# Refining a helical minibinder against lobster ZBED8-like 3

The target was ZBED8-like 3 from the American lobster, Homarus americanus, and the sequence used may represent a single domain. All structures and effects described here came from computation, with no laboratory measurement behind them.

Target sequence: MKSIEAKAMISYLADIFGKLNALNKELQGEQKTLMDCKTKMFGFISKLGFLKAHVLRNNLSHFPHLSKCVPSQNVLQIISENLSNLHDDLSDRFFDLKQINFPSWVAQPFLFTWENNDCLAKMESD

Starting binder: MNISFKYFLKILKEALEDIKEDEEDNPSLIAKLDKFIELAELMSTSYDYEEASKYAEEILELSD

A model of the two together, with the target as the first chain:
Amino acid sequence: MKSIEAKAMISYLADIFGKLNALNKELQGEQKTLMDCKTKMFGFISKLGFLKAHVLRNNLSHFPHLSKCVPSQNVLQIISENLSNLHDDLSDRFFDLKQINFPSWVAQPFLFTWENNDCLAKMESD
Amino acid sequence: MNISFKYFLKILKEALEDIKEDEEDNPSLIAKLDKFIELAELMSTSYDYEEASKYAEEILELSD
């Protein structure tokens, strides 16, 4: 593998670590409720799917360092697989957080419309 | 351990061994590459991605 490909891979890591650092600062900043943390994490997980779709279309606009490179299709495929792995890992961790009982004051229907009660009903039937 | 980066870092480490052979007269770059990989592999035990990002940016400037 040539230094150009390694430079592209390092550029991707700089970009994705920057995104993870920003998420981490949002979770550690001002005092946050558990609901706020779930909202931030779920939004980031959804963004990972969005980013993978862009990478597969050779759209690197969300990757400032990587966009300065000309990554090969092989490197783009490796990056897309990493985005999928990160998405799946965080989704598994987020699923565990959904199992934590919340006080009634966190019942905000809008924030969990697609995961409201359907997830709990399915877990109970299984 | 951060399993989501394990495979990516394996591929990158193999590529960096090739670069170390090609850049044998650039010890400053090699030292920064080694430190960056160390930081990236430790991310499962730390949430401080800022230091890893800074080393990656320094490596990219040195490789210009």

The starting design was a 64-residue minibinder with three helices. Its first helix laid F5, F8, I11 and L12 against a largely hydrophobic target surface that included M9, I10, L13, F17, I78 and L86. The second helix touched target F17 through F36, A40 and M43. The third ran from binder Y49, beside target F17 and N21, to binder L60, near target I10 and H65. Binder E50 and D64 formed salt bridges with target K25 and K7, respectively.

Each variant was built from and compared with the best design so far, called the baseline. Changes always refer to binder residues.

## 1. L12Q/A15R

With L12Q/A15R, predicted affinity fell sharply. Binder L12 had rested on target A6, M9 and I10, and A15 on target M1, but the variant could not be placed reliably. Putting a polar amide and a charged side chain against this nonpolar stretch probably cost hydrophobic packing, though the two effects could not be separated.

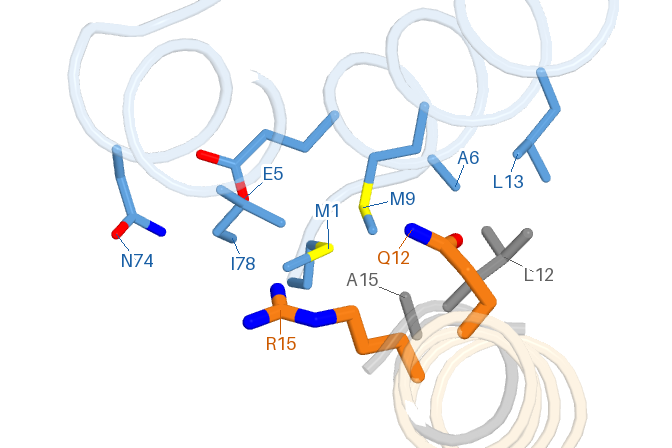
L12Q/A15R laid onto the earlier pose near target M1, A6 and M9, with old side chains gray, new ones orange and target residues blue. The close-ups each come from a single predicted structure, whose polar contacts are dashed; the description keeps to bonds found in a majority of the models.

## 2. F5Y/A52V

F5Y/A52V also caused a large fall in predicted affinity. Binder F5 had sat among target L13, I16, F17, L20, N82 and L86, while A52 lay against target F17. No dependable binding arrangement emerged. Tyrosine may have brought a hydroxyl into a mostly oily pocket, or the branched valine may have fitted poorly beside F17.

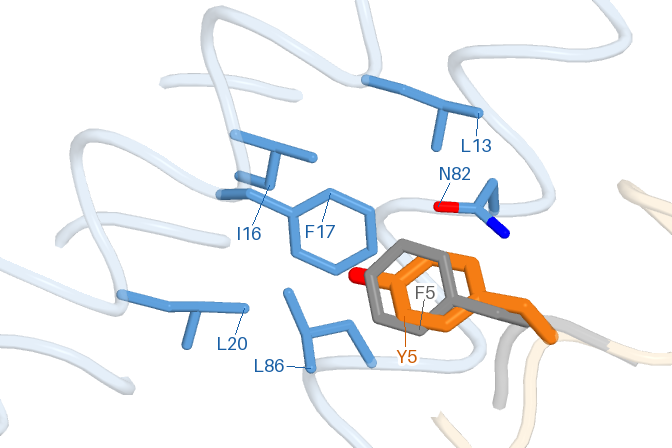
F5Y with target L13, I16, F17, L20, N82 and L86.

## 3. S4Q/F5L/S53K/S63E

Predicted affinity fell with S4Q/F5L/S53K/S63E. Binder S4 had made a backbone hydrogen bond to target N82 and touched L86, whereas Q4 only grazed target R93. L5 kept just F17 from the phenylalanine's pocket. K53 settled against target A14 and G18, and E63 remained peripheral. New contacts from the binder's first residues apparently did not offset the losses at positions 4 and 5.

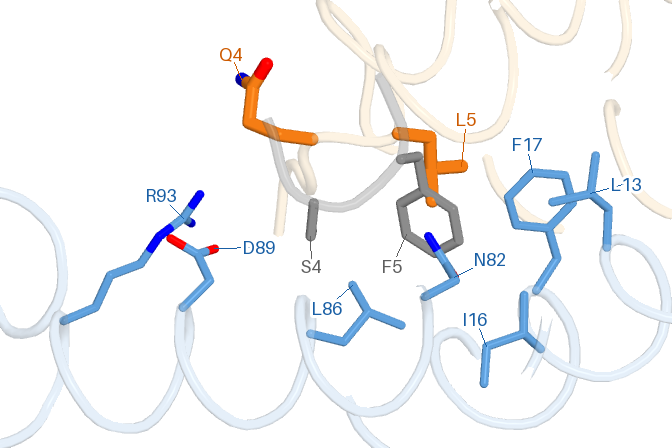
F5L and S4Q with target L13, F17, N82, L86 and R93.

## 4. F5L/L9Q

F5L/L9Q lowered predicted affinity steeply. The model gave no trustworthy placement, leaving it unclear whether leucine could occupy the pocket of binder F5. Binder L9 had only brushed target L13, so lost contact there explained little. That leucine may instead have supported the binder's own fold, a role less suited to polar glutamine.

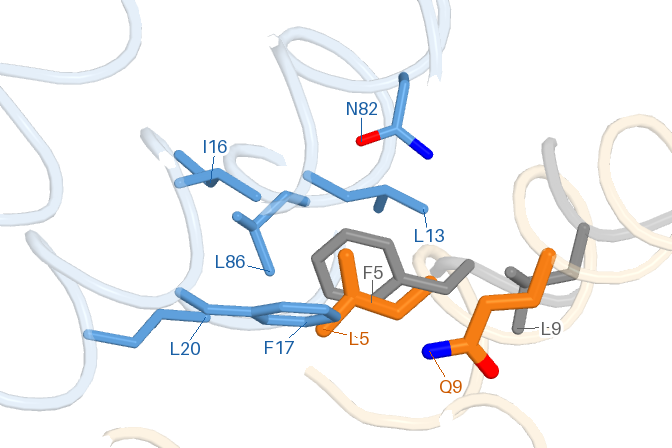
F5L/L9Q near target L13, I16, F17, L20 and L86.

## 5. F8H/E57D

For F8H/E57D, predicted affinity fell. Binder F8 had fitted among target M9, Y12, L13, I78, I79 and N82, but H8 retained only a faint touch on N82. The shorter D57 lost the contact that E57 had made with target H65. The smaller, more polar histidine ring was the likelier cause, given how much nonpolar packing disappeared with it.

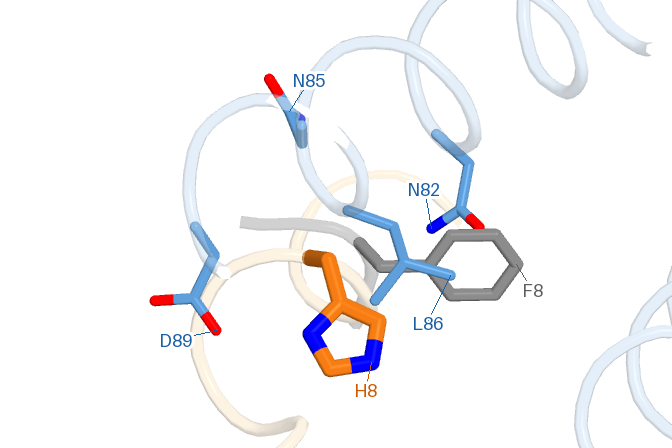
F8H, with the old binder laid onto the new pose, beside target N82, N85, L86 and D89.

## 6. I11M/A15M/A52N/S53Q

Predicted affinity rose sharply with I11M/A15M/A52N/S53Q, and all four changes entered the baseline. Where binder A15 had touched only target M1, the long, flexible M15 spread across target E5, A6 and M9. Binder S53 had scarcely reached the target, but Q53 lay on F17 and G18 and hydrogen-bonded to N21.

Binder M11 kept target I78 while releasing M9, and N52 stayed against target F17. Elsewhere, binder D18 gained a salt bridge to target K2, while binder F36 lost target L13 and F17. The added reach at positions 15 and 53 plausibly drove the gain, although no change was tested alone.

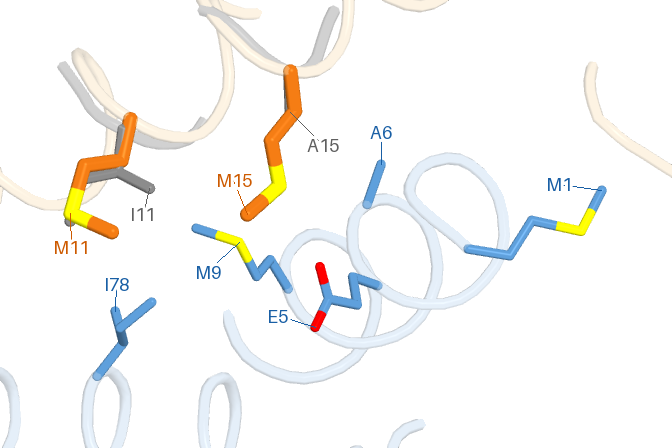
A15M and I11M with target M1, E5, A6, M9 and I78.

## 7. M1W/L9N/Y49H/Q53F

M1W/L9N/Y49H/Q53F brought a steep fall in predicted affinity and yielded no reliable complex. Binder Y49 had covered target F17, L20, N21 and N24, a span that histidine would struggle to match. Phenylalanine could not reproduce the hydrogen bond from binder Q53 to target N21. Binder M1 and L9 had made only marginal contacts, though asparagine at position 9 might have destabilized the first helix.

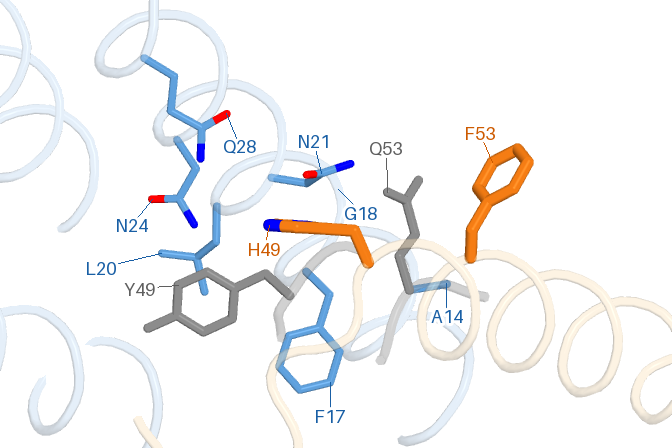
Y49H and Q53F laid onto the earlier pose near target F17, G18, L20, N21 and N24.

## 8. S4L/F5G/F8Y/L16F

With S4L/F5G/F8Y/L16F, predicted affinity dropped heavily. The binder adopted a different orientation, with L4 on target F17 and F16 on target L13. G5, having no side chain, left the old pocket. Y8 hydrogen-bonded to target N82 and lay against N85, L86 and D89, away from the M9 and I78 that phenylalanine had contacted. Altering both aromatic anchors together probably removed what had held the first helix in register.

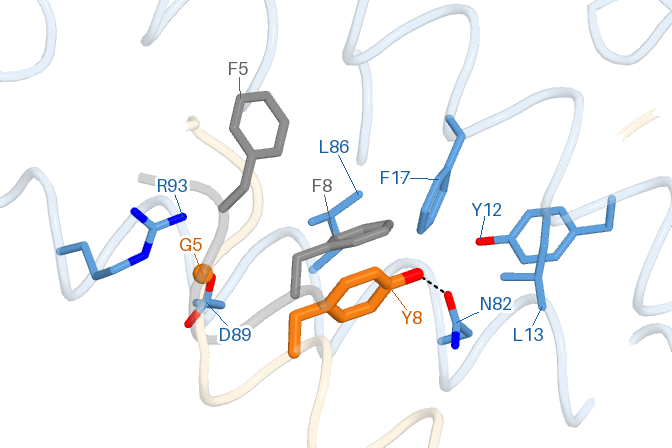
F8Y and F5G, with the old binder laid onto the new pose, near target L13, F17, N82, L86 and D89.

## 9. F5L/L12V

F5L/L12V raised predicted affinity and became the baseline. Binder L5 only lightly touched the pocket that phenylalanine had filled, and V12 kept target M9 and I10 while giving up A6. Elsewhere, binder M1 gained target F17, N2 gained L86 and M11 regained M9, but the D18 salt bridge and the M43 contacts with target L13 and F17 were lost.

These contacts did not clearly explain the rise. F5L had also appeared in variants 3 and 4, so its value may have depended on the accompanying changes.

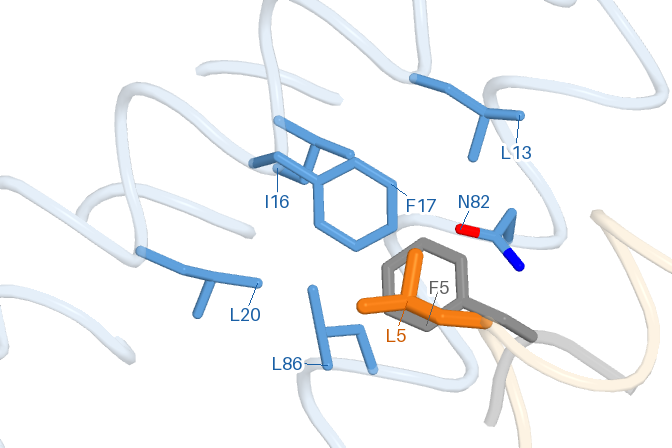
F5L with target L13, I16, F17, L20, N82 and L86.

## 10. S4P/D18E

Predicted affinity fell a long way with S4P/D18E. The binder shifted, and P4 met target R93 in place of the N82 hydrogen bond and N85 contact made by serine. Binder D18 had grazed target K2, while E18 found no stable partner. Binder Q53 also slipped off target F17 as M43 returned to it. The contacts did not reveal which change caused the shift.

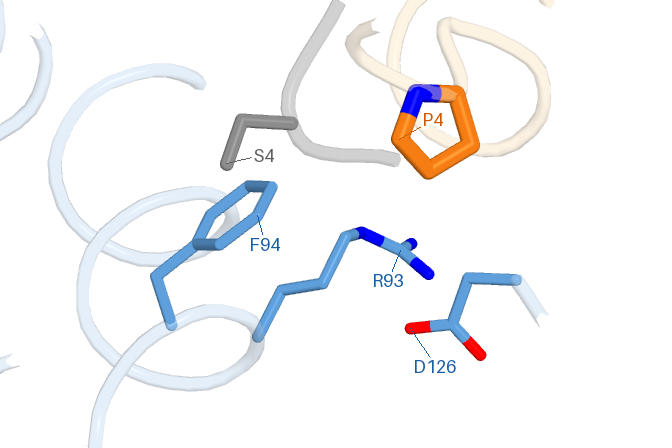
S4P, with the old binder laid onto the new pose, near target R93, F94 and D126.

## 11. I19F/D22Y/Y49D/S63A

I19F/D22Y/Y49D/S63A sent predicted affinity far down. Tyrosine at binder position 22 could not keep the aspartate's salt bridge to target K2, and the small, charged D49 held none of the tyrosine's contacts around target F17 and L20. The binder docked differently, with F19 on target M9, Y22 on N74 and A63 on I10. Losing holds at both ends of the interface may have allowed the move.

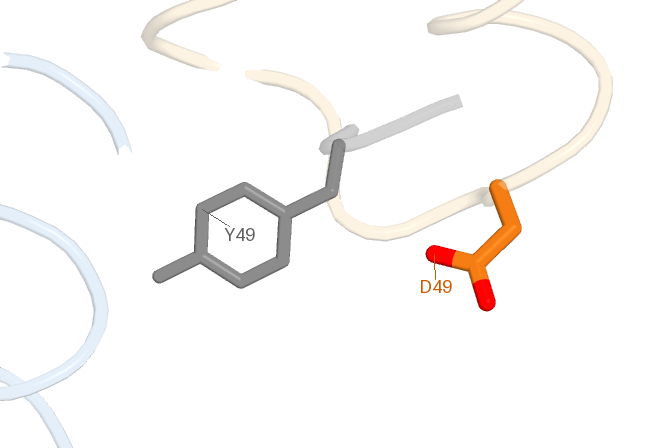
Y49D, with the old binder laid onto the new pose and no target residue close enough to draw.

## 12. M1P/S4P

A large fall in predicted affinity followed M1P/S4P. Binder M1 had lain on target F17, and S4 had hydrogen-bonded to target N82. In the new orientation, P1 just reached target Q28 and P4 rested on target L23. Two prolines may have overly constrained the binder's N terminus, or the methionine contact may have been missed.

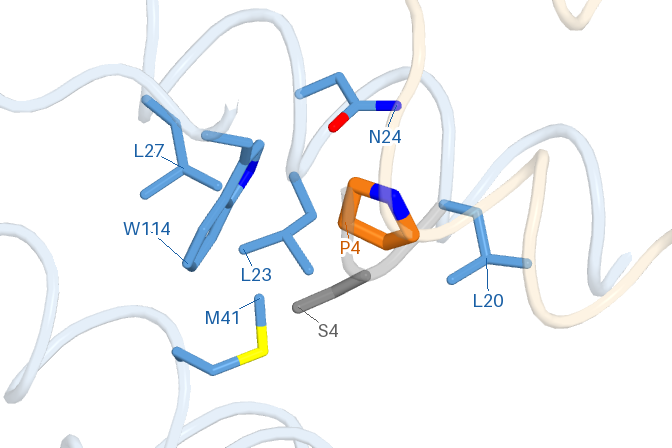
S4P, with the old binder laid onto the new pose, near target L20, L23, N24 and L27.

## 13. F8V/V12W/M15V/D64A

F8V/V12W/M15V/D64A cut predicted affinity severely, leaving no credible docking. All four positions had been in contact with the target. Valine probably lacked the reach of binder F8 and M15 around target M9, while tryptophan may have been too bulky for the space V12 occupied beside target M9 and I10. Alanine also removed the charge that paired binder D64 with target K7.

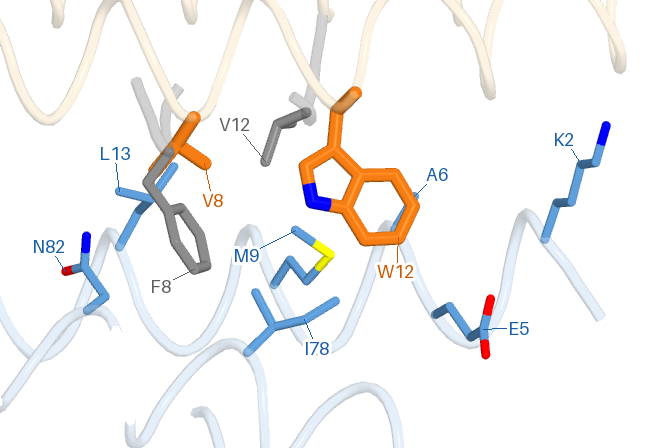
F8V and V12W laid onto the earlier pose near target A6, M9, L13, I78 and N82.

## 14. S4P/Y7E

Predicted affinity rose with S4P/Y7E, and both changes were carried forward. Binder P4 kept the backbone hydrogen bond to target N82 and extended its packing from N85 to L86 and D89. Binder L5 settled against target F17 and L86, and M43 regained target L13. Neither Y7 nor E7 made a lasting target contact.

Proline often suits the start of a helix, but S4P had also been part of variants 10 and 12, so it was no general advantage. Glutamate may have helped indirectly, since negative charge tends to stabilize a helix's N-terminal end.

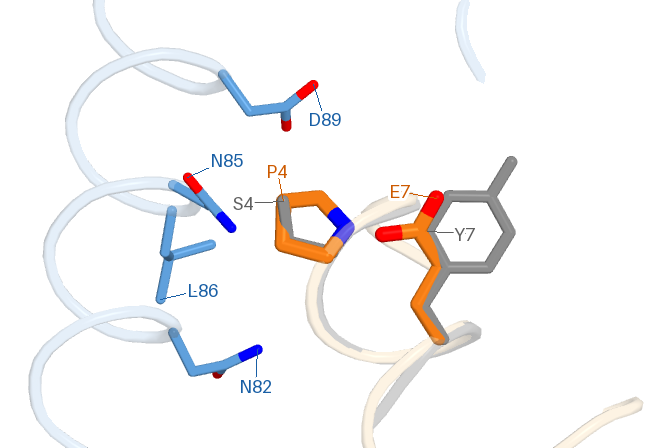
S4P/Y7E with target N82, N85, L86 and D89.

## 15. L9M/A56G

Under L9M/A56G, predicted affinity fell steeply. Binder A56 had nestled against target L13 and A14, but the variant docked differently, with G56 just brushing target F17 and M9 of the binder lying on that same ring. Glycine removed a methyl contact and may have loosened the third helix. Alternatively, position 9 may have needed leucine's particular shape, since even this nonpolar replacement accompanied a fall.

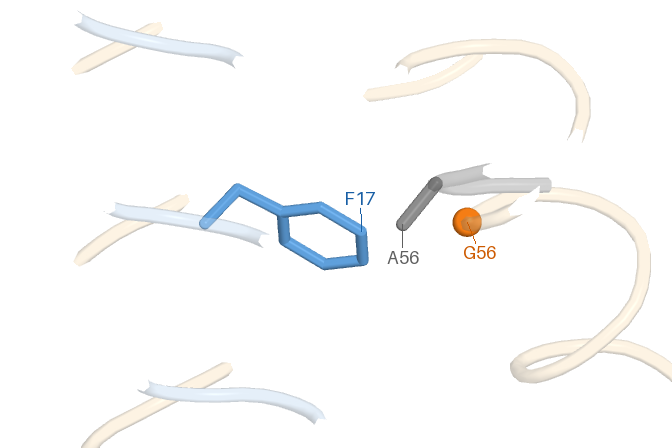
A56G, with the old binder laid onto the new pose, beside target F17.

## 16. D18W/Y47H/Q53N/S63W

D18W/Y47H/Q53N/S63W produced a large drop in predicted affinity. In a different docking, binder W18 lay on target M9 and W63 on target I10 and A14. Binder H47 lost the tyrosine's contact with target N116, and the shorter N53 left target F17 and G18, only skimming N21, K25 and Q28. Large aromatics at formerly peripheral positions may have favored a poorer arrangement.

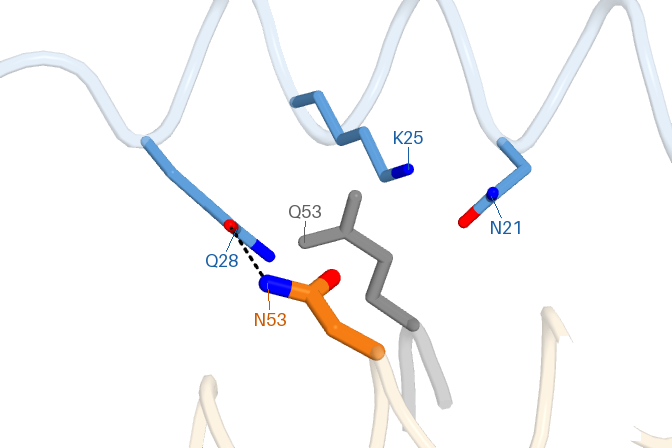
Q53N, with the old binder laid onto the new pose, near target N21, K25 and Q28.

## The resulting design

Variant 14 was the best overall, with a confidently modelled interface and predicted affinity far above that of the start. It carried S4P/F5L/Y7E/I11M/L12V/A15M/A52N/S53Q.

Final binder: MNIPLKEFLKMVKEMLEDIKEDEEDNPSLIAKLDKFIELAELMSTSYDYEENQKYAEEILELSD

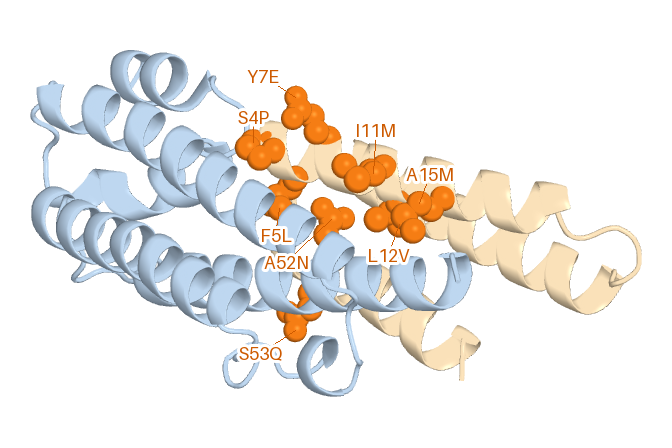
The whole final complex, with the target pale blue, the binder pale orange and side chains that differ from the start as orange spheres.

## What this target wants from a binder

The predictions favored a hydrophobic first helix. Binder position 8 did best as phenylalanine, set among target M9, Y12, L13, I78 and I79. Around target M9, methionines at 11 and 15 and a compact aliphatic residue at 12 worked well together. Position 5 accepted phenylalanine or, in some settings, leucine near target F17 and L86. Proline at 4, beside target N82, was favored only in the company of E7.

On the third helix, the predictions favored tyrosine at 49 and glutamine at 53 around target F17, and alanine at 56 against target L13 and A14. The salt bridge from binder D64 to target K7 was present in both the starting and final designs.

The predictions argued against polar or very bulky residues at 12, glycine at 5 or 56, replacing binder F8, L9 or Y49, and placing tryptophans at the margins. Because every variant combined several changes, these preferences were inferences from combinations, and none was established for a single residue.